Side-chain replacements in a nanobody against a four helix bundle protein

The target was a four helix bundle protein from Actinokineospora bangkokensis.

Target sequence: MVFAKTYGGDVLASSSAGAIPGALATAARHRDRFVMAGHIDPYDDTVFNRVQLGVLVEEFEQLGELCDAEQVEALRELIGLARVAMGKVHATLLFSGD

Starting nanobody, numbered sequentially along the chain: QVKLEESGGGSVQAGGSLRLSCAASGHTSNIYNMGWFRQVPGKEREGVARIIVSLDFPWYADSVRDRFTISQDNAKNTVYLQMNSLKLEDTAIYYCTLLQRRDGRVRYGYEVWGQGTQVTVSS

Predicted complex (target, then binder):
């Protein structure tokens, strides 16, 4: 599950698209290019603040070039969540490992 | 148009330390990340550590995590790899690499490579 959340813990938006793990595994195989997306831990929580989300969106846009159509749609969903979190002061994007 | 100047390699006993340096010069605007690959002759190269320069955000290969530290001096466009608790299996040629954005994008095949620095760890 991926959550755009406020500082107070309110969930602004979320995704559980089944193609997310495959897209992130592709990023992990190319960490020289996808340093931030390849950092996401499938077994633990990874949190990105507003400043980090600008770079993460760049990585997701380019990661789609290595992904299949379902993974590209999942990446568009993740970019949407990132932009929701970027639009709120003190919001974050949480990638839940469990 | 970007050149990498590498230094700091050499020979050390197992358990020892070395520090690699890599300075970028020339057209150094729009640097996305810098870091190191290493290669044992006859084997495929592997990533060691990288840093997103604008965020000071590091990544490490599992084999070096907690022993190696990557850092930067943004004013000098220079990155450093502090290598502690060195093991025999760390023996390799270490290549500094740099990726730039071109037209606002990071592109495949446009990474810049240094000449390589030998690191030799002996028992």
């Amino acid at each position: 599950m991926v959550f755009a959340k406020t500082y107070g813990g309110d969930v602004l938006a979320s995704s559980s698209a089944g193609a997310i793990p495959g897209a992130l595994a592709t990023a992990a195989r190319h960490r020289d290019r996808f340093v931030m997306a390849g950092h996401i831990d499938p077994y633990d929580d990874t949190v990105f603040n507003r400043v980090q989300l600008g770079v993460l969106v760049e990585e997701f846009e380019q990661l789609g070039e290595l992904c299949d159509a379902e993974q590209v749609e999942a990446l568009r969903e993740l970019i949407g969540l990132a932009r929701v979190a970027m639009g709120k002061v003190h919001a974050t994007l949480l990638f839940s490992g469990d | 148009q970007v050149k990498l100047e590498e230094s700091g390699g050499g020979s050390v006993q197992a358990g020892g330390s070395l520090r690699l340096s890599c300075a970028a010069s020339g057209h150094t605007s729009n640097i996305y990340n810098m870091g190191w690959f290493r290669q044992v002759p006859g084997k495929e190269r592997e990533g060691v550590a990288r840093i997103i320069v604008s965020l000071d955000f590091p990544w490490y290969a599992d084999s070096v995590r907690d022993r190696f530290t990557i850092s930067q001096d943004n004013a000098k466009n220079t990155v450093y790899l502090q290598m502690n608790s060195l093991k025999l299996e760390d023996t390799a040629i270490y290549y500094c690499t740099l990726l730039q954005r071109r037209d606002g994008r990071v592109r495949y095949g446009y990474e810049v490579w240094g000449q390589g620095t030998q690191v030799t760890v002996s028992s």

All structures were computer models, and the effects on binding were predicted from them rather than measured.

The first variant was Ser54Tyr in the nanobody's CDR2, where serine only grazed target Val55. It was a far poorer predicted binder, so the starting design remained the running best. No reliable pose emerged, perhaps because the site lacked room for an aromatic ring.

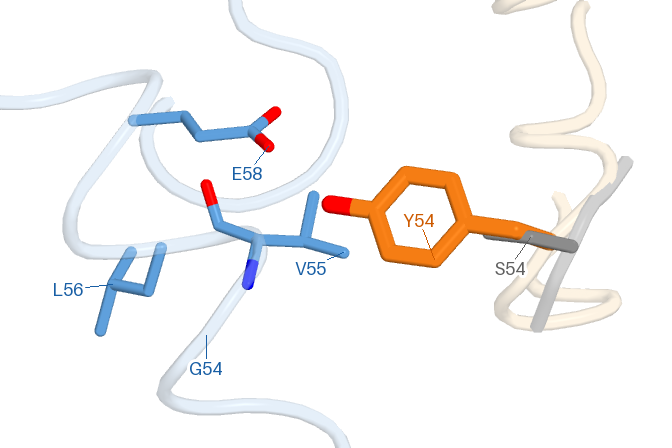
Ser54Tyr is overlaid on the earlier pose near target Val55 and Glu58, with the old side chain gray, the new one orange and target residues blue. Here and below, any dashes link polar atoms that lie close in one sampled model; the discussion ignores those that don't recur across predictions.

Arg102Ile + Val106Ile changed CDR3. Arg102 had no steady target contact, while the backbone of Val106 hydrogen-bonded to target Arg33 and Gln62. The pair was predicted to boost binding and became the running best. Ile102 also lacked a steady partner, and Ile106 kept only the Gln62 bond. Elsewhere, binder Leu55 gained packing against target Met36, and binder Trp59 against target Asp32 and Val35, although other contacts with Asp32 disappeared. Better CDR2 packing may explain the gain, but neither replacement could be credited alone.

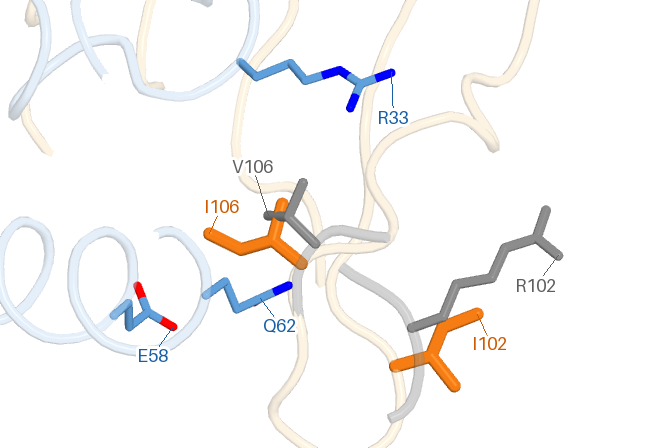
Arg102Ile + Val106Ile is shown with target Arg33, Glu58 and Gln62.

Asn33Ser + Ser54Asn replaced CDR1 and CDR2 residues that lightly brushed target Val35 and Val55, respectively. This was a better predicted binder, and both replacements were carried forward. Neither new residue made steady contact, but binder Tyr32 gained a hydrogen bond to the target Arg33 backbone, and binder Arg50 and Phe57 gained packing against target Val35 and Phe48, respectively. The benefit was probably indirect.

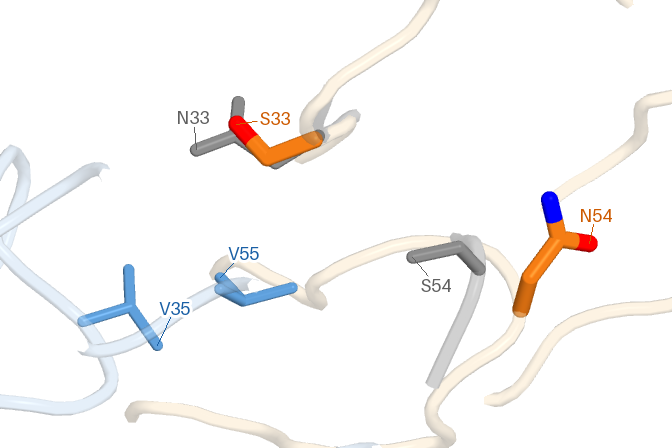
Asn33Ser + Ser54Asn is shown with target Val35 and Val55.

Tyr108Arg replaced a CDR3 tyrosine that hydrogen-bonded to the target Arg33 backbone and lay against target Arg33, Phe34 and Gln62. It was predicted to diminish binding and was dropped. The arginine merely skimmed target Asp32. Losing the tyrosine's contacts probably mattered, and a positive charge may have been unwelcome beside target Arg33.

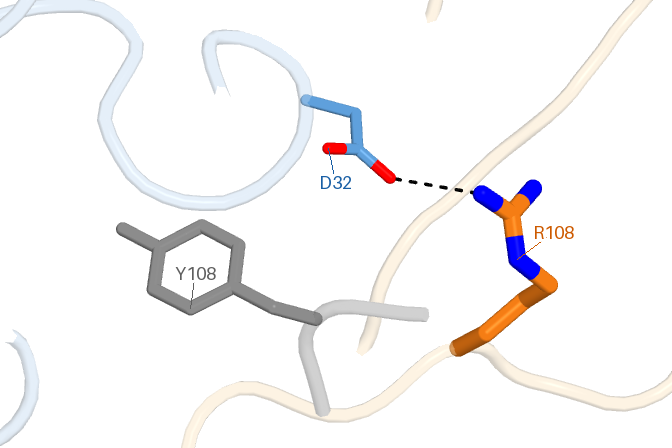
Tyr108Arg is shown near target Asp32, with the old binder overlaid on the new pose.

Phe57Trp + Trp59Phe exchanged two CDR2 aromatics. Phe57 had touched target Val35, Met36, His39, Phe48 and Gln52, while Trp59 covered target Arg31, Asp32 and Val35. The swap gave a poorer predicted binder and was not kept. Trp57 lost target Val35 and His39, while Phe59 left Arg31 and Asp32 to sit against target Val35, Met36 and His39. The rings apparently suited different parts of the surface, so staying aromatic was not enough.

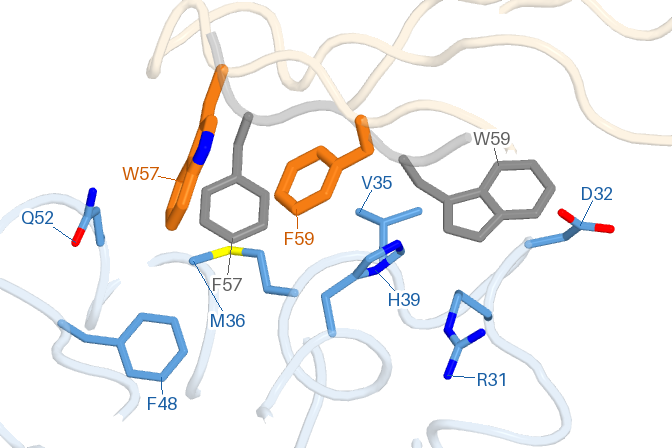
Phe57Trp + Trp59Phe is shown with target Arg31, Asp32, Val35, Met36, His39 and Phe48.

Tyr32Ile + Tyr108Lys replaced two tyrosines that hydrogen-bonded to the target Arg33 backbone, with Tyr32 in CDR1 also bonding to target Glu59. Predicted binding diminished sharply, and the running best stood. The variant could not be placed with confidence, plausibly because neither new side chain reproduced a hydroxyl held on a rigid ring.

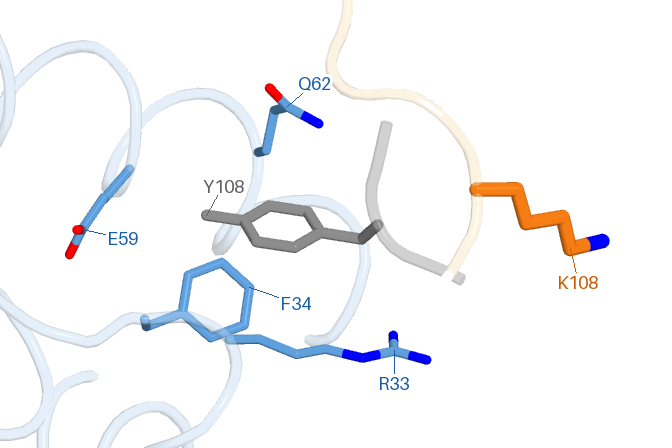
Tyr108Lys is overlaid on the earlier pose beside target Arg33, Phe34, Glu59 and Gln62.

Tyr32Gly + Ile106Ser altered the same CDR1 tyrosine, along with the isoleucine whose backbone bonded to target Gln62. A far poorer predicted binder resulted and was discarded. There was no dependable pose to inspect. Glycine would remove any side-chain bonding, and both replacements may have loosened their loops.

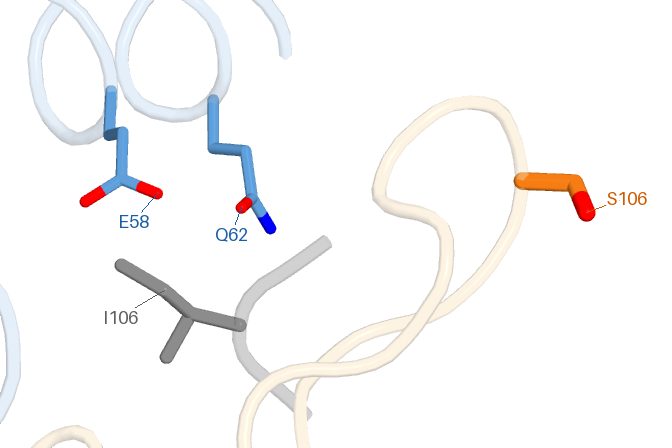
Ile106Ser is overlaid on the earlier pose beside target Glu58 and Gln62.

Ile106Leu + Tyr108Leu changed the CDR3 residues that together engaged target Arg33, Phe34 and Gln62. The pair was predicted to diminish binding and was set aside. Leu106 rested against target Glu59 and Gln62 but lost its backbone bond. Leu108 kept the tyrosine's packing partners and bonded to target Arg33 through its own backbone. However, binder Tyr32, Phe57 and Arg105 each lost an interaction, suggesting that local packing survived at some cost to the wider fit.

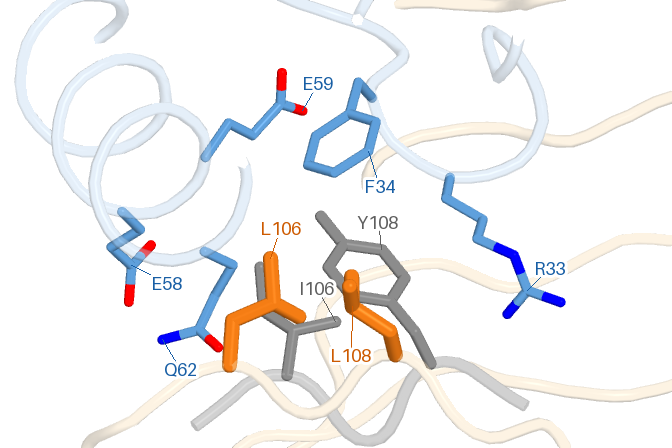
Ile106Leu + Tyr108Leu is shown with target Arg33, Phe34, Glu59 and Gln62.

Ser33Leu replaced a CDR1 serine with no steady target partner. It was predicted to boost binding and joined the running best. Leu33 packed against target Val35, binder Arg50 shifted its packing from that valine to target Asp32, and binder Tyr32 gained packing against target Glu59. Leucine probably supplied the reach and nonpolar surface that serine lacked for covering the valine.

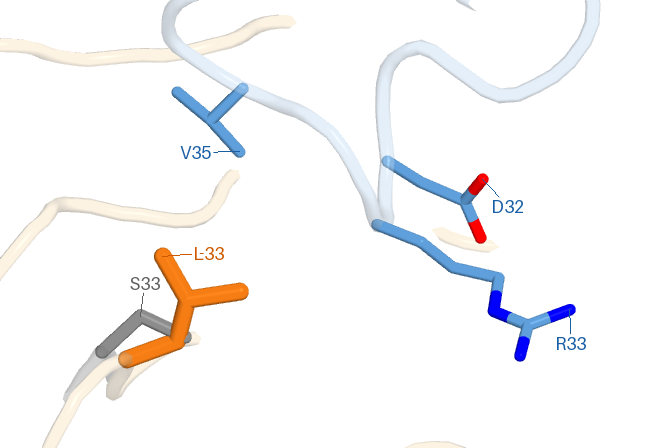
Ser33Leu is shown with target Asp32, Arg33 and Val35.

Arg105Asn + Tyr108Lys replaced a CDR3 arginine that touched target Gln62 and formed a salt bridge with target Glu65, plus the tyrosine lying against target Arg33 and Phe34. This was a much poorer predicted binder and went no further. Asn105 hydrogen-bonded to target Gln62, while Lys108 hardly reached target Arg33. Binder Arg107 took over the salt bridge, but that apparently could not make up for the combined losses.

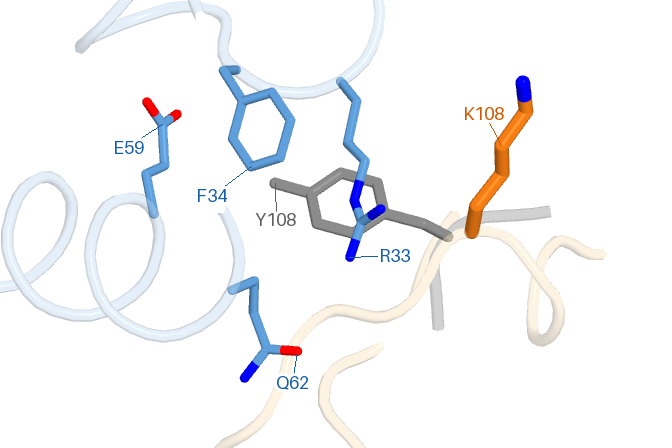
Tyr108Lys is shown with target Arg33, Phe34, Glu59 and Gln62.

Tyr32Lys + Phe57Tyr changed the tyrosine bonded to target Arg33 and Glu59 and the phenylalanine nestled among target Val35, Met36, His39 and Phe48. Predicted binding diminished greatly, so neither was kept. No trustworthy pose was found. Lysine may have been a poor substitute for the ring, or the added hydroxyl may have been costly to bury in a largely nonpolar patch.

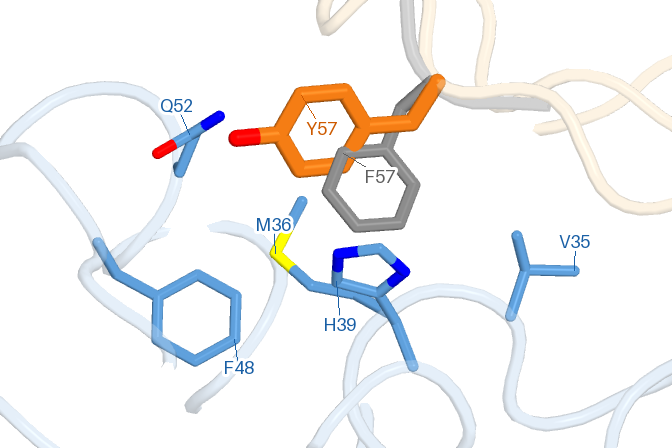
Phe57Tyr is overlaid on the earlier pose beside target Val35, Met36, His39 and Phe48.

Leu33Val + Phe57Ser shortened two side chains that touched target Val35, the phenylalanine also covering the rest of that patch. The result was a far poorer predicted binder, leaving the running best unchanged. Its placement was uncertain. Loss of hydrophobic coverage was a likely cause, though the two effects could not be separated.

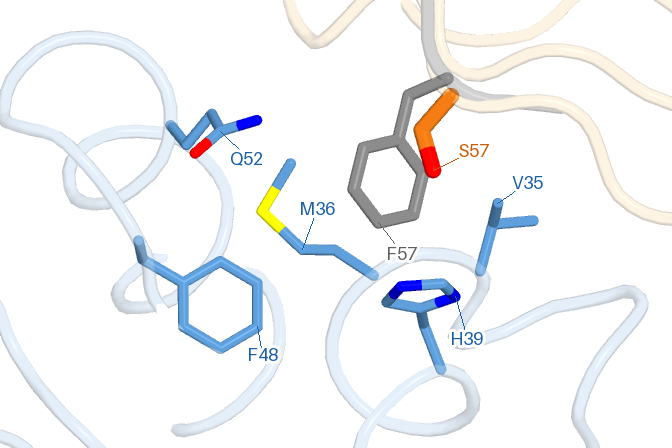
Phe57Ser is overlaid on the earlier pose beside target Val35, Met36, His39 and Phe48.

Trp59Tyr + Tyr108Ser replaced the tryptophan over target Arg31, Asp32 and Val35 and the tyrosine against target Arg33, Phe34 and Gln62. It was predicted to diminish binding severely and was dropped. Tyr59 settled against target Val35, Met36 and His39, as Phe59 had, and Ser108 scarcely met target Arg33. Binder Tyr32 and Arg50 lost hydrogen bonds, and binder Arg105 came near the like-charged target Arg33. The smaller side chains seemed unable to hold this stretch of the target.

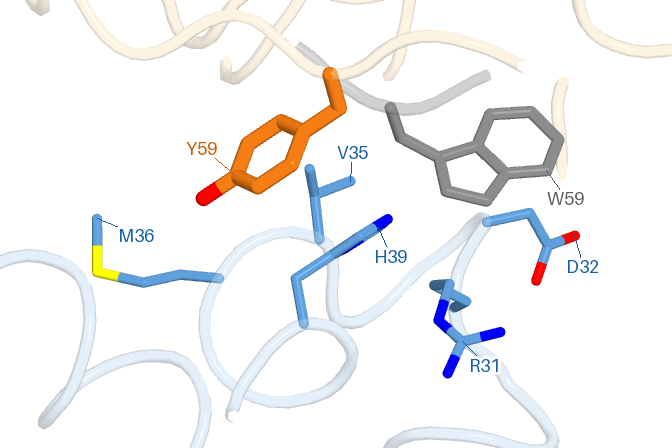
Trp59Tyr is shown with target Arg31, Asp32, Val35, Met36 and His39.

Ile52Glu + Ile106Leu changed a CDR2 isoleucine packed against target Val35, Met36 and Val55, and the CDR3 isoleucine bonded to target Gln62. This much poorer predicted binder was not retained. Modelling gave no convincing pose. Burying a carboxylate among nonpolar residues was probably costly, although Leu106 may have contributed.

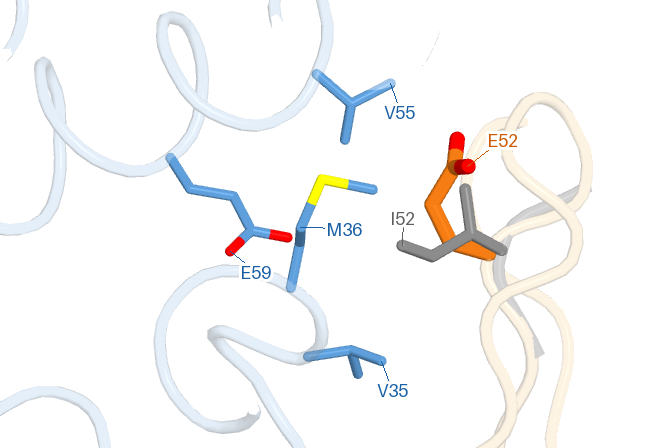
Ile52Glu is overlaid on the earlier pose beside target Val35, Met36 and Val55.

Pro58Phe + Arg101Tyr replaced a CDR2 proline that grazed target Val35 and a CDR3 arginine salt-bridged to target Glu58. Predicted binding diminished steeply, and the pair was discarded. Phe58 still made little contact. Tyr101 lay against target Val55 and Glu58 without the salt bridge, and binder Tyr32 lost its hold on target Arg33 and Glu59. The added packing apparently did not repay the lost polar interactions.

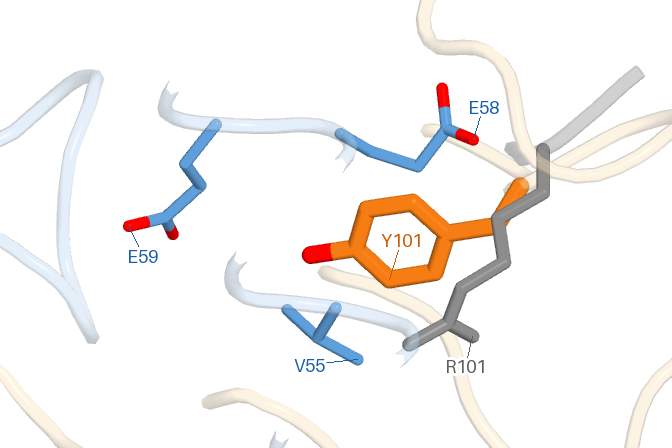
Arg101Tyr is shown near target Val55, Glu58 and Glu59, with the old binder overlaid on the new pose.

Ile106Thr changed only the residue whose backbone bonded to target Gln62. It was a far poorer predicted binder and was not adopted. No reliable pose emerged, and a backbone bond alone did not explain this sensitivity. Since threonine is branched like valine and isoleucine, its polarity may have been the problem.

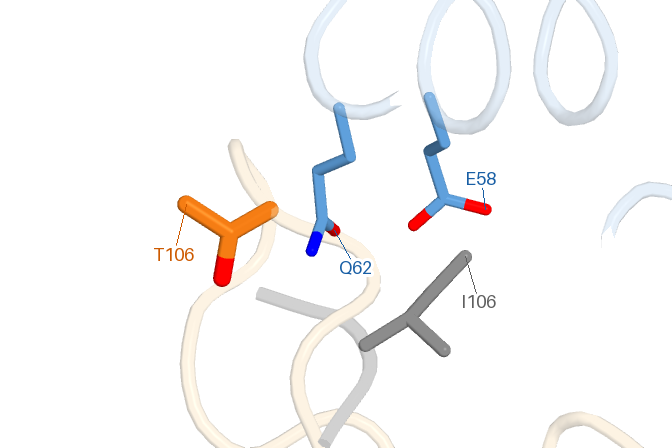
Ile106Thr is overlaid on the earlier pose beside target Glu58 and Gln62.

The overall best design carried Asn33Leu + Ser54Asn + Arg102Ile + Val106Ile relative to the start. It was a far better predicted binder than the starting nanobody, with a confidently modelled interface.

Final sequence: QVKLEESGGGSVQAGGSLRLSCAASGHTSNIYLMGWFRQVPGKEREGVARIIVNLDFPWYADSVRDRFTISQDNAKNTVYLQMNSLKLEDTAIYYCTLLQRIDGRIRYGYEVWGQGTQVTVSS

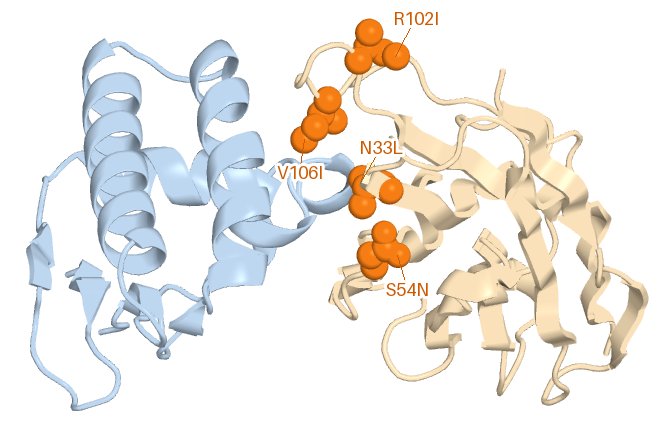
The whole final complex is shown with the target pale blue, the binder pale orange and side chains that differ from the start as orange spheres.

For this target, the predictions favored nonpolar coverage around target Val35, Met36, Phe48 and Val55, supplied by binder Leu33, Ile52, Leu55 and Phe57, with the large Trp59 ring extending to target Arg31 and Asp32. They also favored tyrosines at binder positions 32 and 108, combining packing with hydrogen bonds to the target Arg33 backbone, and isoleucine at 106. Binder Arg101 and Arg105 supplied positive charges opposite target Glu58 and Glu65, while binder Arg50 bonded to the target Asp32 backbone.

Single replacements argued against tyrosine at binder position 54, threonine at 106 and arginine at 108. Less directly, because they came in pairs, the predictions disfavored charged or polar side chains at 52 and 57, smaller rings at 59, and giving up binder Tyr32 or either salt-bridging arginine.